How can a nanobody grip a surface that is partly oily and partly charged? The target, a host attachment protein from an unclassified Caballeronia (possibly just one domain of it), poses this problem. Its site mixes nonpolar side chains, which favour burial, with acidic and basic ones, which need either water or a polar partner.

Target sequence: MTAITWVLAADDSRARIFETRGLKLDLRQIEELRNPAPRAPQSNERDRQFAKTVAEMLERSRVNHRFDRLRLAVEPRFLGTLREYLSIEIQKLVHEDASEDSAGMSARRPF

Starting nanobody: QVQLQESGGGLVQPGGSLRLSCAASGTTVRYSVLGWYRQAPGKERELVASIVDPEFTGYAESVEGRFTISRDNVKNTLYLQMNSLKPEDTAMYYCRDFVRQSWGQGTQVTVSS

In silico complex, binder last:
């Protein structure tokens, strides 16, 4: 059984899901979410609502067994917001990422 | 306004090496999913290598062990080191930012005696 990896690539305006099987990255875009709210410099609620939408999509997909592993390629400010809404189960599926200098935004930190 | 500019292509003999570069602006390579594609005449564009981070890379079977994808977050540049080149590697090579769905204009690699 080949493990299915999802890569979430996202910022405050857009989230895209890429899927691959195994360790060779034959990345295929399978999902795209767009933030319907216009960008505004001081709109924390806009970002929180989109982060909640993205997190809910990930949780639905996990419950439906659509992926085995998850990698995050998320803009740092949005990642901070997104983490507030990720379920414990989703956090357990995120691959450890030592390549991003574990002090920053990646790797098996407080997941 | 994302711009990707490839360079480093050229004519090389079989067994030779080239390093392709993709300079990016309007996007940050550190926070993106990036890849190299190639397209030979009469064929579909195919993914050759991809990178999410330095420890999460992928390669087409035909190039595995010969090509290495990397990025330099300071220079905001994606690289493809191509070693042991074969005539079948002849193609136009493109870099792609998967997040922005942006392509560069391409750089030609020709491997010929």
């Amino acid at each position: 059984m080949t493990a299915i990896t999802w890569v979430l690539a996202a910022d405050d305006s857009r989230a895209r899901i890429f899927e691959t099987r195994g360790l060779k990255l034959d990345l295929r875009q399978i999902e795209e979410l767009r933030n319907p709210a216009p960008r505004a410099p001081q709109s924390n609620e806009r970002d929180r609502q989109f982060a909640k939408t993205v997190a809910e999509m990930l949780e639905r997909s996990r419950v439906n067994h659509r992926f085995d592993r998850l990698r995050l390629a998320v803009e740092p400010r949005f990642l901070g917001t997104l983490r507030e809404y990720l379920s414990i189960e989703i956090q357990k599926l995120v691959h450890e990422d030592a390549s991003e200098d574990s002090a920053g935004m990646s790797a098996r930190r407080p997941f | 306004q994302v711009q990707l500019q490839e360079s480093g292509g050229g004519l090389v003999q079989p067994g030779g090496s080239l390093r392709l570069s993709c300079a990016a602006s309007g996007t940050t390579v550190r926070y993106s999913v990036l890849g190299w594609y190639r397209q030979a005449p009469g064929k579909e564009r195919e993914l050759v290598a991809s990178i999410v981070d330095p420890e999460f890379t992928g390669y087409a079977e035909s190039v595995e062990g010969r090509f290495t994808i990397s990025r330099d977050n300071v220079k905001n540049t994606l690289y493809l080191q191509m070693n042991s080149l074969k005539p079948e590697d002849t193609a136009m090579y493109y870099c792609r930012d998967f997040v922005r769905q942006s392509w560069g204009q391409g750089t030609q690699v020709t491997v010929s005696s």

Every structure and outcome here is computed, and none rests on a binding measurement. Numbering runs sequentially along each chain and follows no antibody scheme. All substitutions are in the binder, mostly in or beside its CDR loops, and each trial is compared with the template, the best design so far.

## Trial 1: position 31

Would Tyr31→Asp in CDR1 leave the binder holding the target any differently from the template?

Result: Yes, more weakly, by prediction. An aromatic ring gives way to a short acid. Neither the starting design nor the variant settles into a reliable pose, so no contact explains the loss.

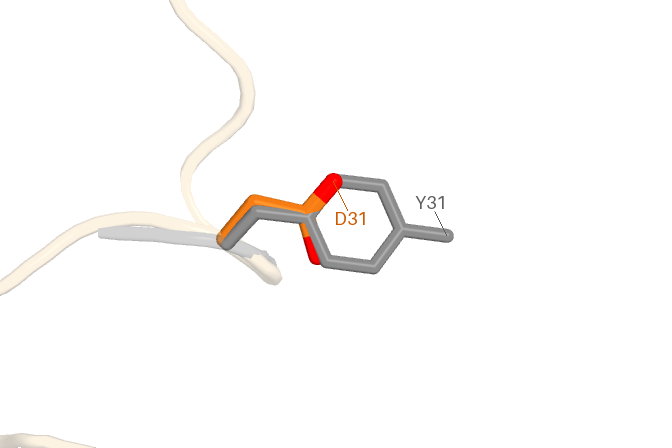
Tyr31→Asp, with no target residue near enough to draw; in these close-ups the old side chain is gray, the new one orange and target residues blue. Only one of the repeated predictions is pictured each time, with dashes for its possible hydrogen bonds; the text goes by what most predictions agree on, which may be fewer bonds.

## Trial 2: positions 54 and 98

Do Pro54→Val in CDR2 and Phe98→Ile in CDR3 give the target a stronger partner?

Result: No, a roughly equivalent one is predicted. Both positions stay nonpolar, and the binder's placement stays uncertain. The template is kept.

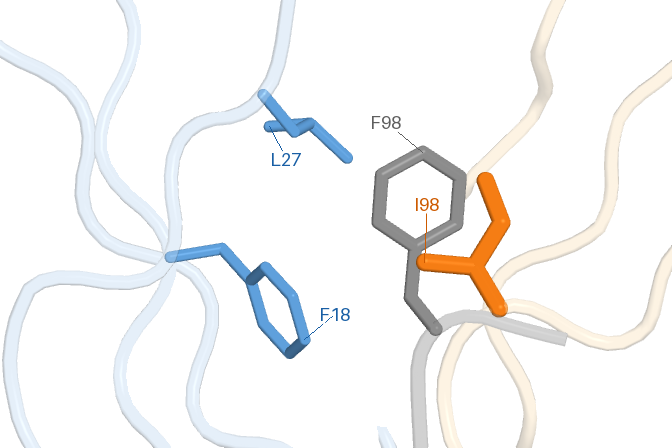
Phe98→Ile with target Phe18 and Leu27.

## Trial 3: positions 52 and 54

What is the effect of Val52→Lys and Pro54→Tyr, both in CDR2?

Result: Unfavourable: predicted binding suffers. The pair adds charge and bulk and removes proline's backbone restraint. Without a dependable pose on either side, the cause is unclear.

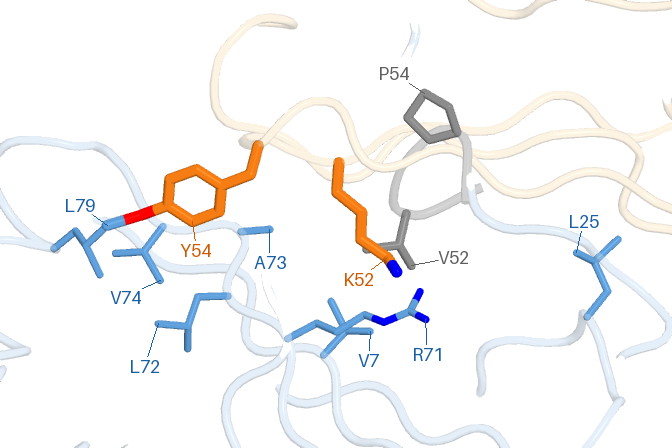
Val52→Lys and Pro54→Tyr with target residues including Val7, Leu25, Arg71 and Ala73.

## Trial 4: positions 31 and 59

With Tyr31→Leu in CDR1 and Tyr59→Trp in CDR2, would the binder hold on more firmly?

Result: No, less firmly in the model. Both replacements are more hydrophobic than tyrosine, but no trustworthy pose emerges, and neither can be blamed alone.

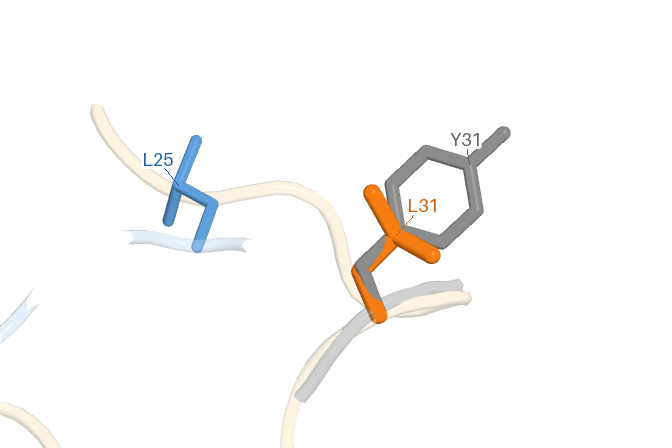
Tyr31→Leu with target Leu25.

## Trial 5: positions 31 and 53

Would Tyr31→Arg in CDR1 and Asp53→His in CDR2 alter binding?

Result: Yes, it is predicted to weaken. The binder becomes more positive and still has no settled placement. All three variants lacking Tyr31 have fared worse, hinting that the tyrosine is useful, though only the first changes it alone.

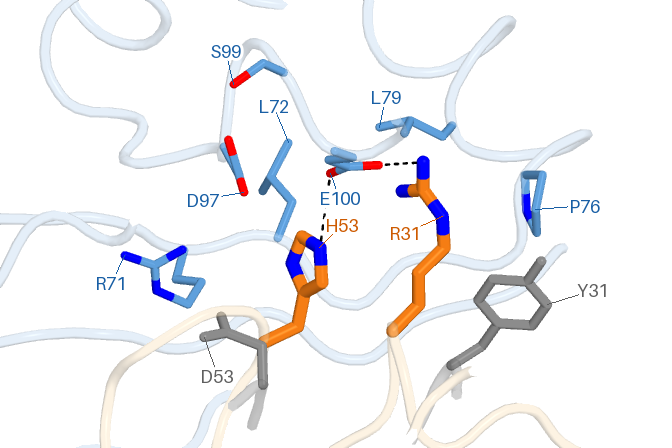
Tyr31→Arg and Asp53→His with target residues including Arg71, Pro76, Asp97 and Glu100.

## Trial 6: positions 50 and 56

Do Ser50→Arg and Phe56→Asp in CDR2 make a stronger partner?

Result: No, a comparable one by prediction. A pose does appear where the template has none to trust. Arg50 lies against target Ala9 and Ala73 and hydrogen-bonds to the latter's backbone, while Asp56 forms salt bridges with target Arg14 and Arg16. The cost of stripping water from these charges may offset their pairing. The starting design remains the template.

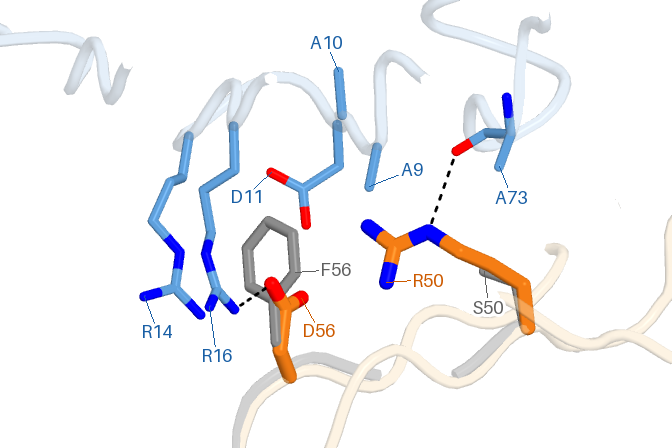
Ser50→Arg and Phe56→Asp with target residues including Ala9, Arg14, Arg16 and Ala73.

## Trial 7: position 55

How does Glu55→Pro in CDR2 affect binding?

Result: Unfavourably: computed binding suffers. A second proline directly after Pro54 may restrict the loop, and it cannot donate a hydrogen bond. With neither design reliably placed, this is conjecture.

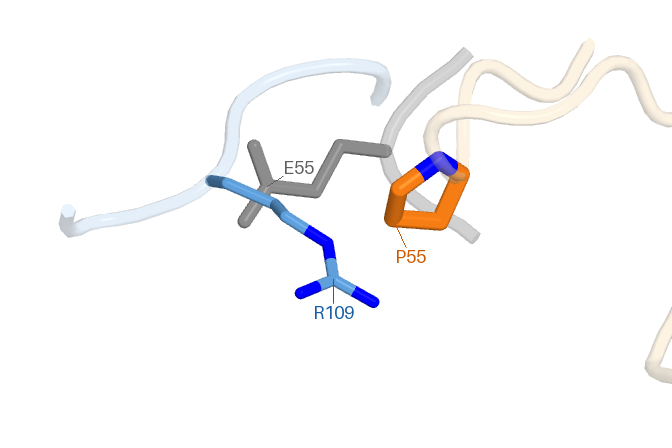
Glu55→Pro with target Arg109.

## Trial 8: position 55

Carrying Glu55→Ser in CDR2, would the binder hold the target more firmly?

Result: Yes, more firmly, by prediction, and this becomes the template. The previously unplaced binder now adopts a defined pose, with Ser55 hydrogen-bonded to target Asp97. Glutamate would probably be repelled there. Removing the charge seems insufficient, since proline does that too; serine also supplies a small hydrogen-bond donor.

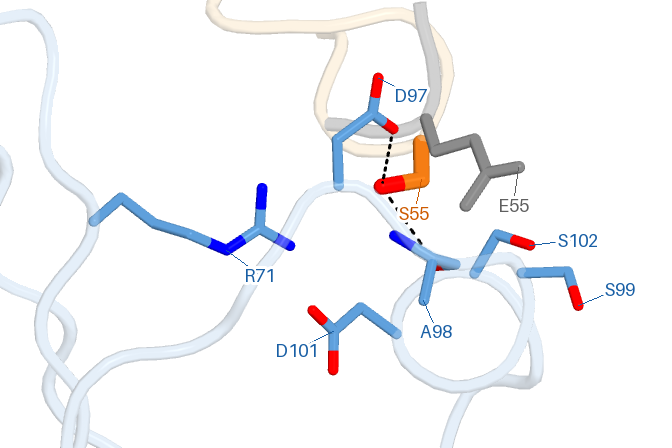
Glu55→Ser with target residues including Arg71, Asp97 and Asp101.

## Trial 9: position 51

Would Ile51→Phe in CDR2 change how well the binder holds?

Result: No, the prediction is essentially the same. Ile51 only grazes target Leu25, and Phe51 has no lasting contact. Binder Val52 and Phe56 leave Leu25, and Phe98 leaves target Leu27. In exchange, binder Leu47 reaches Leu25, while Ser55 and Phe56 meet target Lys24. These shifts appear to cancel, and Ile51 stays.

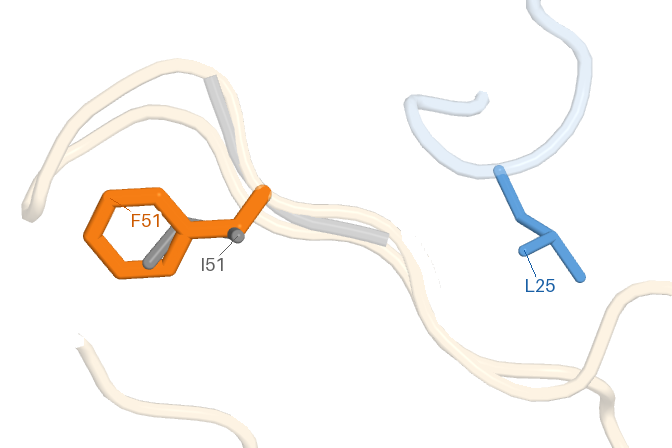
Ile51→Phe with target Leu25.

## Trial 10: positions 50 and 98

Do Ser50→Leu in CDR2 and Phe98→Ile in CDR3 offer the target a stronger partner?

Result: No, a weaker one is predicted. Ser50 touches target Leu25, and Leu50 adds Leu27. Phe98 spans target Phe18 and Leu27, whereas Ile98 keeps only Phe18. The pose shifts: binder Leu47 gains Leu25, but Val52 and Phe56 lose it, and Phe56 also leaves target Thr20. Better local packing at 50 may come at the expense of the wider fit.

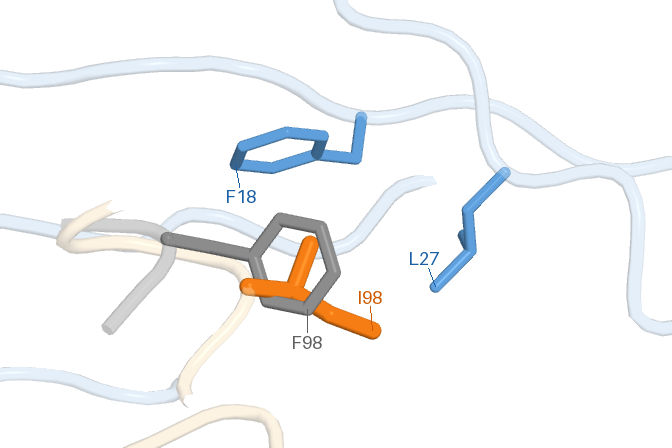
Phe98→Ile with target Phe18 and Leu27.

## Trial 11: positions 50 and 99

What do Ser50→Leu in CDR2 and Val99→Trp in CDR3 do to binding?

Result: They are strongly unfavourable: predicted binding falls sharply. In the template, Ser50 rests on target Leu25 and Val99 on target Ala9; the variant has no credible pose. Leu50 still allows a pose in trial 10, so suspicion falls on tryptophan crowding the strand around Ala9, although it is never tested alone.

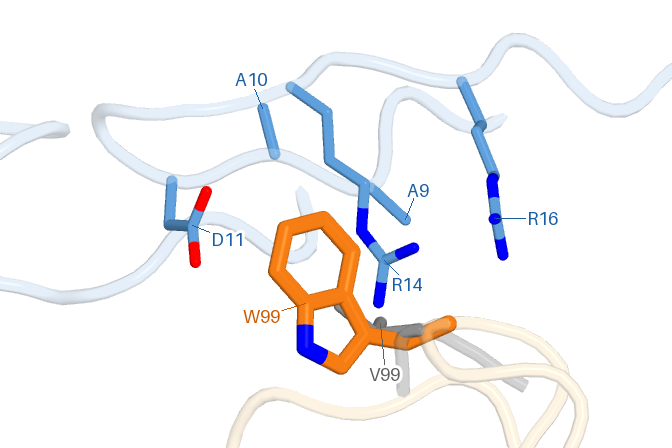
Val99→Trp with target Ala9, Ala10, Asp11, Arg14 and Arg16.

## Trial 12: positions 56 and 98

Given Phe56→Leu in CDR2 and Phe98→Met in CDR3, would the grip be firmer?

Result: Yes, firmer in the model, and both enter the template. Phe56 touches target Thr5, Val7, Thr20, Leu25 and Arg71; Leu56 retains just the last two. Met98 keeps target Phe18 and gives up Leu27, so the same loss in trial 10 need not explain that setback. Binder Ser55 gains a hydrogen bond to target Arg71. Slimmer, more flexible side chains may let the loops seat better, but the credit cannot be divided.

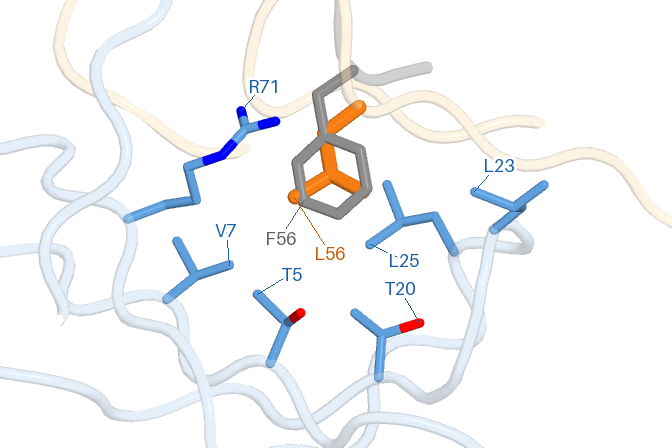
Phe56→Leu with target residues including Val7, Thr20, Leu25 and Arg71.

## Trial 13: positions 50 and 99

Would Ser50→Val in CDR2 and Val99→Thr in CDR3 make any difference to binding?

Result: Yes, it is predicted to be far stronger, and both are carried forward. Ser50 now only brushes target Leu25 and Leu27, whereas Val50 sits against Leu27. Thr99 preserves valine's contact with target Ala9 and its backbone hydrogen bond to Arg16, while trading Arg14 for Ala10.

Elsewhere, binder Val33 reaches target Ala9 and binder Arg30 hydrogen-bonds to the backbone of target Glu100, though binder Arg100 nears the like-charged target Arg14. Valine plausibly suits the leucine patch without leucine's bulk, and threonine keeps valine's shape while adding polarity beside charged residues. Neither substitution is isolated.

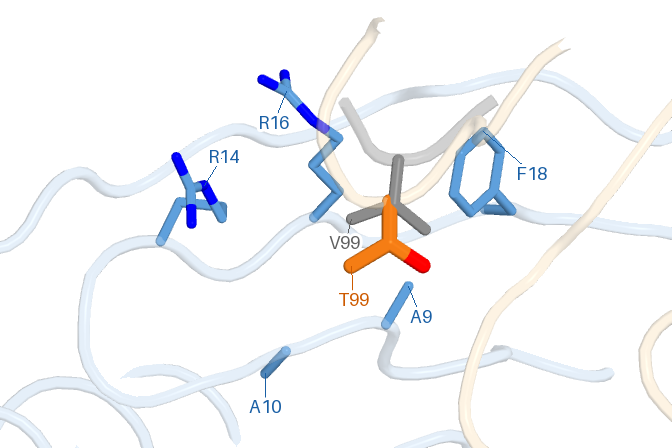
Val99→Thr with target Ala9, Ala10, Arg14, Arg16 and Phe18.

## Trial 14: position 59

Does Tyr59→Glu in CDR2 give the target a stronger partner?

Result: No, an equivalent one by prediction. Both side chains merely skim target Lys24 and Leu25, and the acid forms no salt bridge with the lysine. Binder Arg30 loses its bond to the backbone of target Glu100 without evident cost. Position 59 seems peripheral, and tyrosine stays.

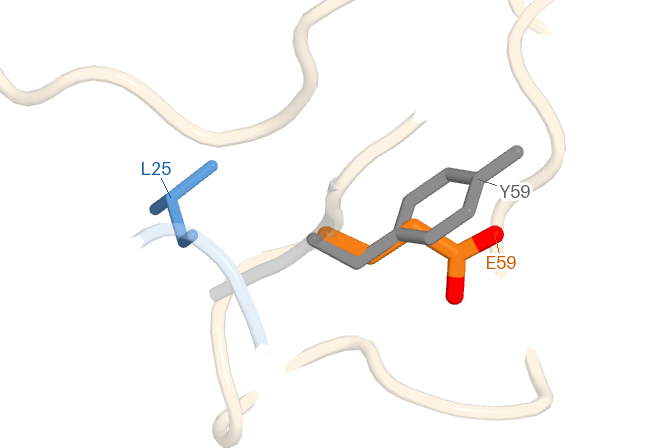
Tyr59→Glu with target Leu25.

## Trial 15: positions 31 and 53

How does binding respond to Tyr31→Trp in CDR1 and Asp53→Glu in CDR2?

Result: Very unfavourably: predicted binding drops steeply. In the template, Tyr31 lies on target Pro76, and Asp53 forms a salt bridge with target Arg71 while pressed close to the like-charged Asp97. The variant cannot be placed reliably. Both substitutions keep the chemical class but add size, suggesting a tight fit at one position or both.

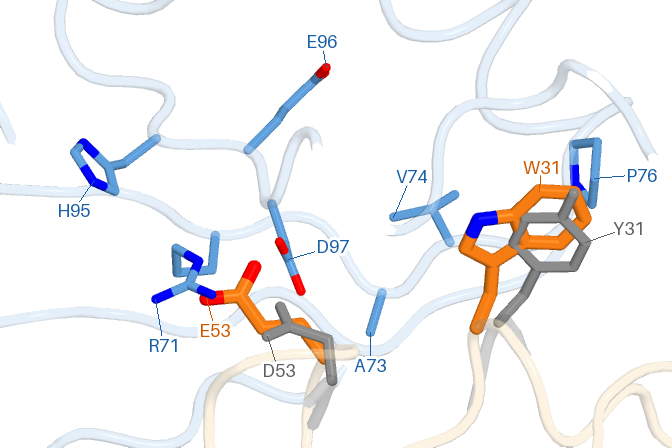
Tyr31→Trp and Asp53→Glu with target residues including Arg71, Pro76 and Asp97.

## Trial 16: position 58

With Gly58→Phe in CDR2, would the binder hold on more firmly?

Result: No, about as firmly as before, by prediction. Gly58 hardly reaches target Leu25, while Phe58 covers target Thr20, Leu25 and Leu27. Binder Arg30 also gains a salt bridge with target Asp101. The contacts do not explain why this brings no benefit, and the template is unchanged.

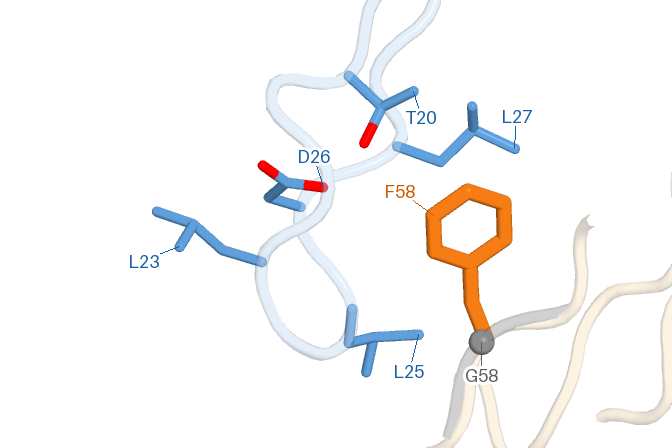
Gly58→Phe with target residues including Thr20, Leu25 and Leu27.

## What the target wants

The best design is that of trial 13, carrying Ser50→Val, Glu55→Ser, Phe56→Leu, Phe98→Met and Val99→Thr. It has a well-defined modelled interface and is predicted to bind far better than the start.

Final sequence: QVQLQESGGGLVQPGGSLRLSCAASGTTVRYSVLGWYRQAPGKERELVAVIVDPSLTGYAESVEGRFTISRDNVKNTLYLQMNSLKPEDTAMYYCRDMTRQSWGQGTQVTVSS

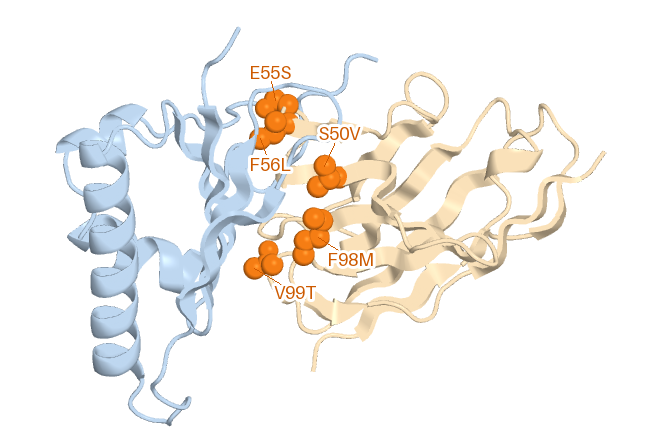
The final complex, with the target pale blue, the binder pale orange and side chains that differ from the start as orange spheres.

The predictions favour modestly sized side chains over the target's nonpolar patch: binder Val50 on Leu27, Met98 on Phe18, and Thr99 on Ala9 and Ala10, with its backbone bonded to Arg16. Binder Val33, Leu47 and Val52 complete this cover, and Tyr31 on target Pro76 outperforms every variant that replaces it.

Around target Arg71 and Asp97, they favour short polar groups. Ser55, the only gain traced to a single substitution, hydrogen-bonds to both. Asp53 pairs with that arginine, and Leu56 rests against it.

The final model also has charge pairs whose individual value is untested. Binder Glu64 meets target Lys24, binder Arg71 meets target Glu100, and binder Arg100 meets target Asp11.

The predictions argue against Asp31 and against glutamate or proline at 55. With less certainty, since the changes come in pairs, they also discourage leucine at 50, tryptophan at 99, and enlarging 31 and 53 together. The changes tried at 51, 58 and 59 bring no predicted gain. Overall, they favour a snug fit with well-placed polar groups over added bulk or contact area.